# Mutations in a nanobody designed against a bacterial DUF5678 protein

The target was a bacterial protein containing DUF5678, a domain of unknown function, and the binder was a nanobody (VHH).

Target sequence: MRDSRWDPADTVKCEQIWKEYQQQHDLSARYGQTAGIDPKTGRIWFGESIRDVVNQREAEGLKSPLFFERVGHETYYLKGGRR

Starting nanobody sequence: QLQLQESGPGLVKPSETLSLTCTVSGGSVSTGGYFWGWIRQPPGKGLEWIGHILSDGNTFYNPSLENRVTISVDTSKNQFSLKLSSVTAADTAVYYCARSPVTSGDYDHRGQGTLVTVSS

In silico complex, binder last:
Amino acid sequence: MRDSRWDPADTVKCEQIWKEYQQQHDLSARYGQTAGIDPKTGRIWFGESIRDVVNQREAEGLKSPLFFERVGHETYYLKGGRR
Amino acid sequence: QLQLQESGPGLVKPSETLSLTCTVSGGSVSTGGYFWGWIRQPPGKGLEWIGHILSDGNTFYNPSLENRVTISVDTSKNQFSLKLSSVTAADTAVYYCARSPVTSGDYDHRGQGTLVTVSS
């Protein structure tokens, strides 16, 4: 069964994963980077941008949607960006 | 220093529940940023991911097994466990417990594995 759709619970899962990861790891060297989190596995990627994370995923053969956050900022970064 | 050890019955009857425990030493199941998971290898076949759990309680299961699988953690015993219900001969395999950083596609520690045979 392929599951490429985004369930509202996926956002909650990813937010919890990201919150716990930040509590356990020093991310100061990554401030300003983009984190991408896969709600189906809980795995995290870091890159310079959303595109960089997507490129890393494509190199691994992965294309499912991700939850994105910007390291060191409270503002939620979404597809298409507001800034 | 981190060690993972599987324990549980090696023989399970069809239709019953397979139950395994992984005991963690030299580290804590409560440490964030790690998947604590189960994989298996049926005889003559490749490795199959069963699922894993994070320290916050989030679980992630192989879709082909998710209706029959429960993974849980017991922080007081520093253990995590697998329950696989309604087993058949197809569930005969070597079962491994393992840890993986959430930032990695690979396990950094794995138990020795335990053979579970499903047989009358």

Residues are numbered sequentially along each chain, without an antibody numbering scheme. The site on the target had a helical side, formed by K13, Q16, I17, E20, Y21 and Q24 and followed by the loop residue H25. Beside it, a loop of P39, K40 and T41 led into a strand carrying G42, R43, I44 and F46. Another helix contributed E60.

The starting nanobody used all three of its binding loops. F35 of CDR1 lay against target T41, G42 and R43, CDR2 spanned the helix and the neighbouring loop, and CDR3 met target Y21 and I44.

All structures and outcomes described here were computed from models of the interface, and none was measured. Each mutant was made from and compared with the reference, meaning the best design up to that point.

## D56S

Replacing the CDR2 aspartate with serine, D56S, put the mutant far ahead of the starting design in the prediction. D56 had pressed against target E20, bringing negative charges close together. S56 formed a hydrogen bond to that glutamate instead. The gain probably came from exchanging a repelled carboxylate for a small, neutral hydrogen bond donor. This mutant became the reference.

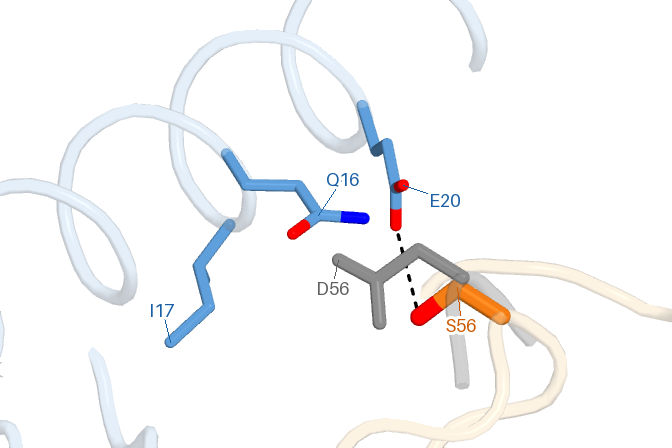
D56S, with the old side chain in gray, the new one in orange, and target Q16, I17 and E20 in blue. Only one of the repeated predictions is pictured each time, with dashes for its possible hydrogen bonds; the discussion ignores those that don't recur across predictions.

## G32Q

The CDR1 mutation G32Q came out behind in the prediction. G32 had only grazed target Q24 and H25 at the end of the helix, whereas the glutamine rested against Q24. That added contact may have been too little to pay for restraining a long polar side chain or for losing the backbone freedom of glycine. The reference kept G32.

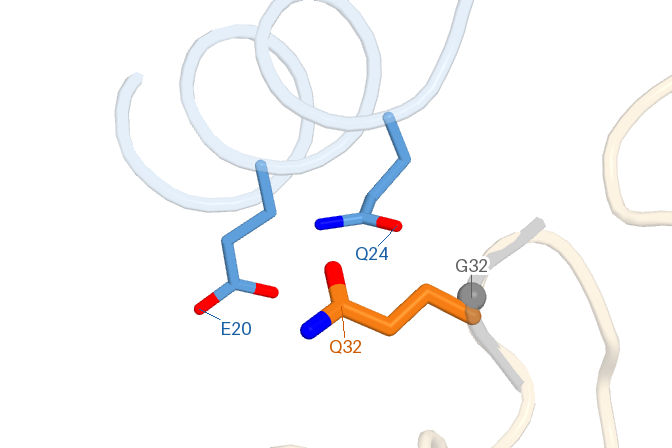
G32Q beside target E20 and Q24.

## F35Y/T103A

A mutant combining F35Y in CDR1 with T103A in CDR3 fell far behind in the prediction. In the reference, F35 covered target T41, G42 and R43, while T103 touched the rings of target Y21 and F46. The mutant could not be placed reliably on the target, so its contacts were unknown. An extra hydroxyl at 35 might have crowded the strand, and alanine at 103 might have left a gap, but this pair could not separate the effects. Neither mutation was kept.

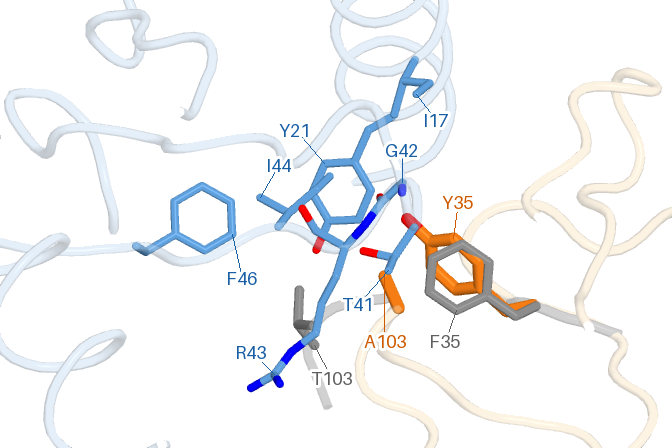
F35Y/T103A laid onto the reference pose, with target I17, Y21, T41, G42, R43, I44 and F46.

## G105P

With G105P in CDR3, the design came out ahead in the prediction. Glycine had scarcely reached target R43, but the proline ring lay against it, and binder V102 gained a backbone hydrogen bond to the same arginine. Proline restricts the backbone as well as adding nonpolar surface, so it may have held CDR3 in a shape suited to the target strand. The reference now carried D56S/G105P.

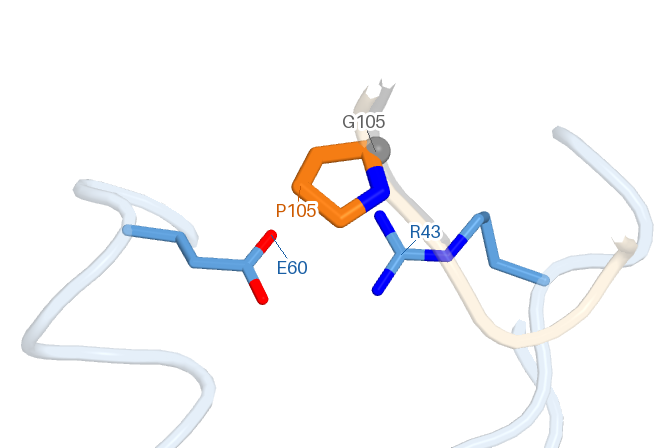
G105P with target R43 and E60.

## T103A/P105S

Two CDR3 mutations together, T103A/P105S, left the design far behind in the prediction. T103 had been in contact with target Y21, I44 and F46, and P105 with target R43. No dependable arrangement of the complex emerged for the mutant. Trimming one side chain while removing the proline's constraint plausibly loosened the loop, although the share of each mutation was unresolved. The reference was unchanged.

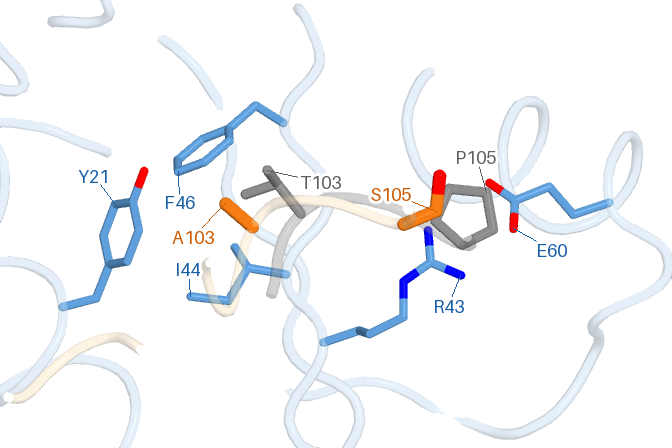
T103A/P105S near target Y21, R43, I44, F46 and E60.

## G32Q/F35Y

The CDR1 pair G32Q/F35Y came out far behind in the prediction and was dropped. In this reference, the backbone of G32 made a hydrogen bond to target Q24, and F35 still lay over target T41, G42 and R43. The mutant's position on the target was too uncertain to interpret. The same had happened with the earlier mutant containing F35Y, which cast suspicion on the added hydroxyl. However, F35Y was not tested alone, and G32Q had already been unfavorable by itself.

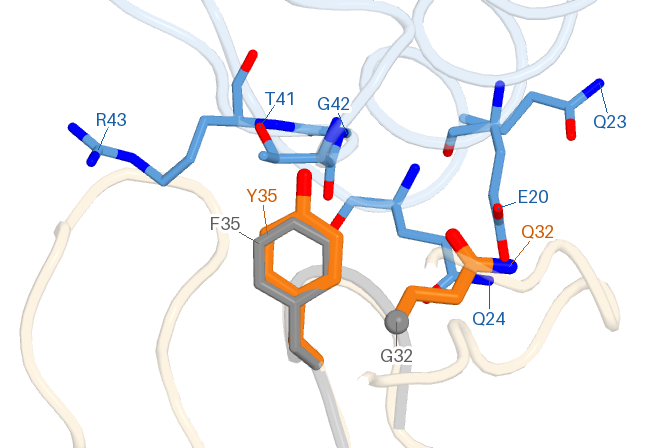
G32Q/F35Y laid onto the reference pose, with target E20, Q23, Q24, T41, G42 and R43.

## V102F

Exchanging valine for phenylalanine in CDR3, V102F, set the mutant far behind in the prediction. V102 had fitted against target Y21 and I44, with backbone hydrogen bonds to R43 and to the backbone of I44. F102 kept the Y21 and I44 interactions and also reached target I17, but the bond to R43 disappeared.

Elsewhere, binder H52 gained contact with target T41, and binder T59 a backbone hydrogen bond to target K13. These additions did not compensate, perhaps because the rigid ring disturbed the seating of CDR3 along the strand. Valine stayed in the reference.

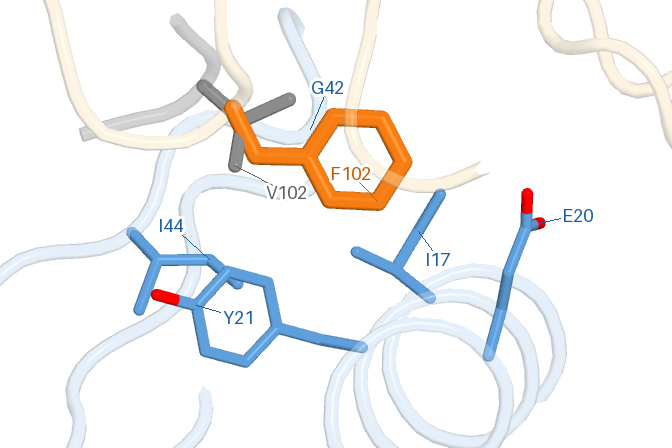
V102F among target I17, E20, Y21, G42 and I44.

## G33H

G33H, in CDR1, finished behind the reference in the prediction. G33 had made only marginal contact with target Y21, Q24 and H25. The histidine settled against Y21 and H25, while binder V102 lost its backbone hydrogen bond to target R43. Filling space beside the helix may therefore have shifted the nanobody at the expense of CDR3. The mutation was not carried forward.

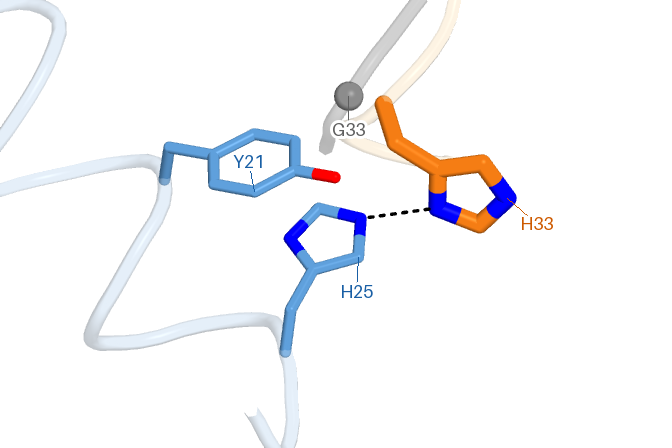
G33H next to target Y21 and H25.

## F60L

The prediction placed the CDR2 mutation F60L far behind. F60 had bridged the two sides of the site, touching K13 and I17 on the target helix and K40, T41 and G42 opposite. With leucine, the model gave no trustworthy placement of the nanobody. Leucine is also hydrophobic, so the result suggested that the size or flat shape of the ring mattered. F60 was retained.

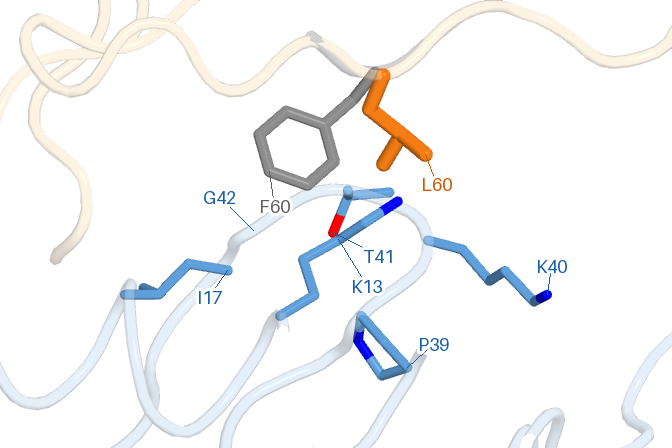
F60L laid onto the reference pose, with target K13, I17, P39, K40, T41 and G42.

## F60V

Valine at the same position, F60V, also came out far behind in the prediction. Again the complex was too uncertain to show what replaced the phenylalanine's contacts. Valine is shorter than leucine and branches next to the backbone, so it was presumably no better able to span the space between the target's helix and loop. The reference remained D56S/G105P.

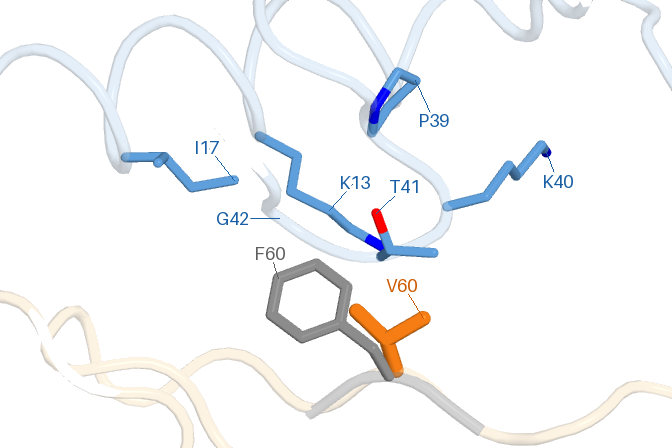
F60V superimposed on the reference pose, with target K13, I17, P39, K40, T41 and G42.

## T103S

Removing a methyl group in CDR3 through T103S sent the design far behind in the prediction. T103 had nestled against target Y21, I44 and F46, and the serine mutant had no well-defined position on the target. Because serine retains the hydroxyl, the likely loss was threonine's methyl group, either as a partner for this hydrophobic patch or as a branch that shaped the loop. Threonine was kept.

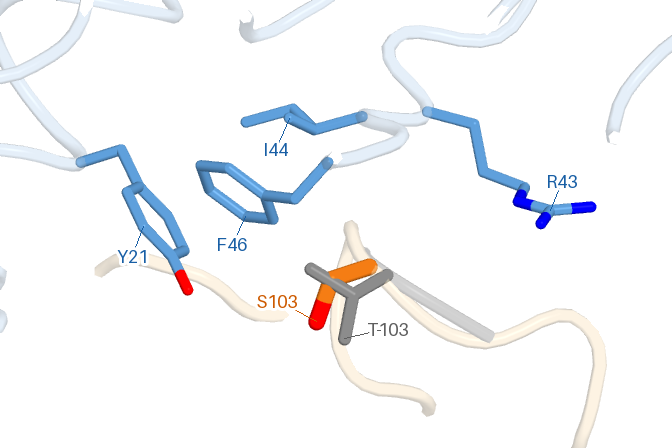
T103S facing target Y21, R43, I44 and F46.

## V102I

Adding a carbon in CDR3 through V102I left the mutant behind in the prediction. Like valine, isoleucine touched target Y21 and I44 and kept the hydrogen bond between its backbone and that of I44. The backbone bond to target R43 was lost, as with phenylalanine. Extra bulk on a stiff, branched side chain may have nudged the loop out of position, and the reference kept V102.

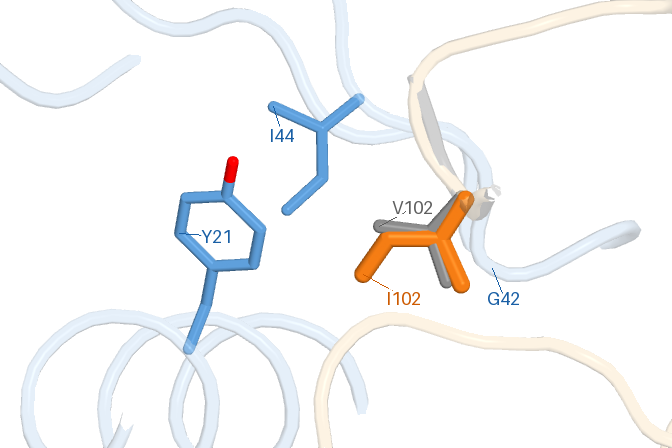
V102I with target Y21, G42 and I44.

## V102M

Methionine at this position, V102M, came out ahead in the prediction. M102 preserved valine's contacts with target Y21 and I44 and its backbone hydrogen bonds to R43 and I44. Since the partners were the same, the contacts alone did not explain the gain. A flexible, unbranched side chain may have filled the space more closely without displacing the backbone, as isoleucine and phenylalanine seemed to do. The reference became D56S/V102M/G105P.

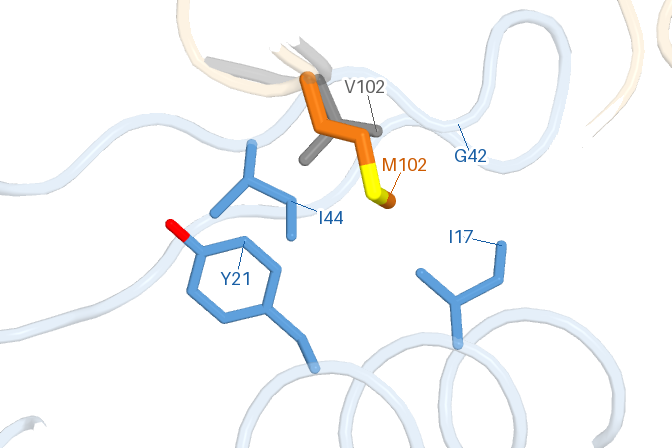
V102M among target I17, Y21, G42 and I44.

## T103A

On its own, the CDR3 mutation T103A fell behind in the prediction and was not adopted. In this reference, T103 lay against target F46. Alanine kept that contact, but binder M102 lost its backbone hydrogen bond to target R43, suggesting that threonine helped to position its neighbour. The setback was smaller than that of T103S, although the references differed at 102, which prevented a direct ranking of alanine and serine.

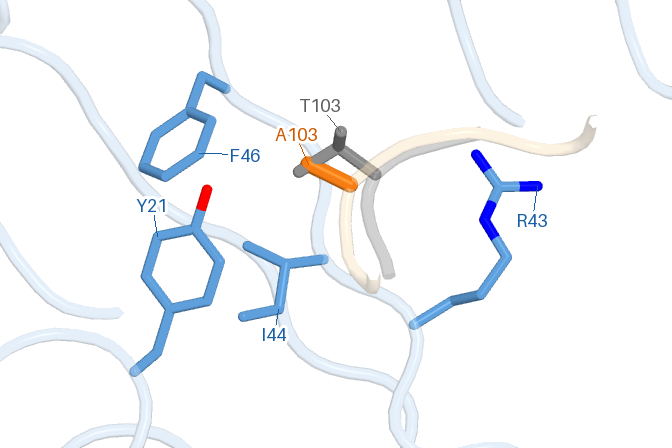
T103A facing target Y21, R43, I44 and F46.

## S56G/P105S

Pairing S56G in CDR2 with P105S in CDR3 put the mutant behind in the prediction. G56 still formed a hydrogen bond to target E20, now through its backbone. P105 had touched target R43 and E60, whereas S105 only brushed R43, and binder M102 lost its backbone bond to that arginine. These changes were consistent with a supporting role for proline, though a cost from losing the serine at 56 could not be excluded. The reference kept S56 and P105.

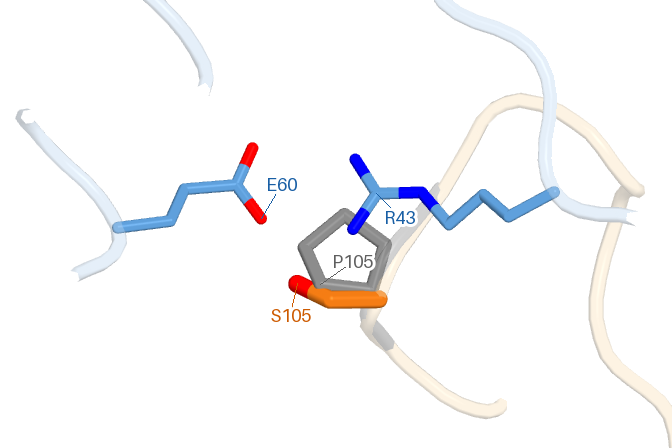
The P105S mutation of the pair, with target R43 and E60.

## G32Y/N58H

G32Y in CDR1, together with N58H in CDR2, came out ahead in the prediction. G32 had hardly met target Q24 and H25, and N58 had only skirted target Q16, I17 and E20. Y32 now lay across E20, Y21 and Q24, H58 rested on Q16 and I17, and each formed a hydrogen bond to E20.

Both rings offered a broad surface and a polar group, which may explain why this pair suited the helix when glutamine at 32 had not. Neither mutation was tested alone, so the gain belonged to the pair, and both were kept.

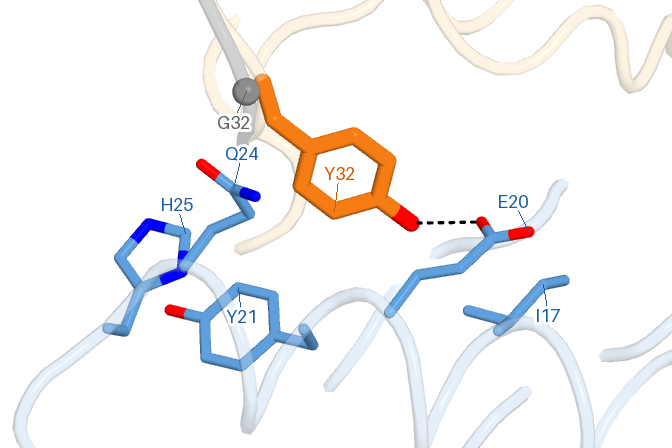
The G32Y mutation of the pair, with target I17, E20, Y21, Q24 and H25.

## G32Y/D56S/N58H/V102M/G105P

The best design overall carried G32Y/D56S/N58H/V102M/G105P. It came out far ahead of the starting nanobody in the prediction, and its interface was modelled with confidence.

Final nanobody sequence: QLQLQESGPGLVKPSETLSLTCTVSGGSVSTYGYFWGWIRQPPGKGLEWIGHILSSGHTFYNPSLENRVTISVDTSKNQFSLKLSSVTAADTAVYYCARSPMTSPDYDHRGQGTLVTVSS

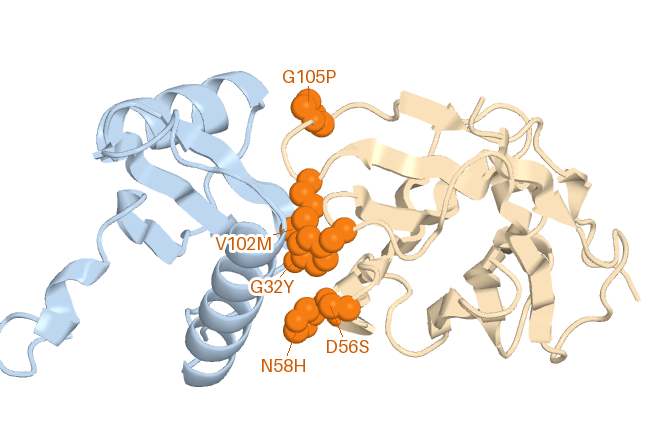
The whole final complex, with the target in pale blue, the binder in pale orange, and side chains that differ from the start as orange spheres.

Along the target helix, the predictions favored hydrogen bond donors around E20: serine at binder position 56, with tyrosine at 32 and histidine at 58 as a pair. They favored phenylalanine at 60 to bridge helix and loop and, on less direct evidence, phenylalanine at 35. Binder H52 and T59, which were not varied, added hydrogen bonds to target T41 and K13, respectively.

Along the target strand, the favored CDR3 had a flexible hydrophobic methionine at 102 against target Y21 and I44, threonine at 103 against F46, and proline at 105 against R43. The predictions argued against a negative charge at binder position 56, smaller side chains at 60 or 103, rigid or branched additions at 102, glutamine at 32 and histidine at 33. Tyrosine at 35 and serine at 105 were suspect, although tested only in pairs. Once the backbone hydrogen bond between binder position 102 and target R43 had formed, every mutant that lost it came out behind, so the predictions favored added contact that left CDR3 seated on the strand.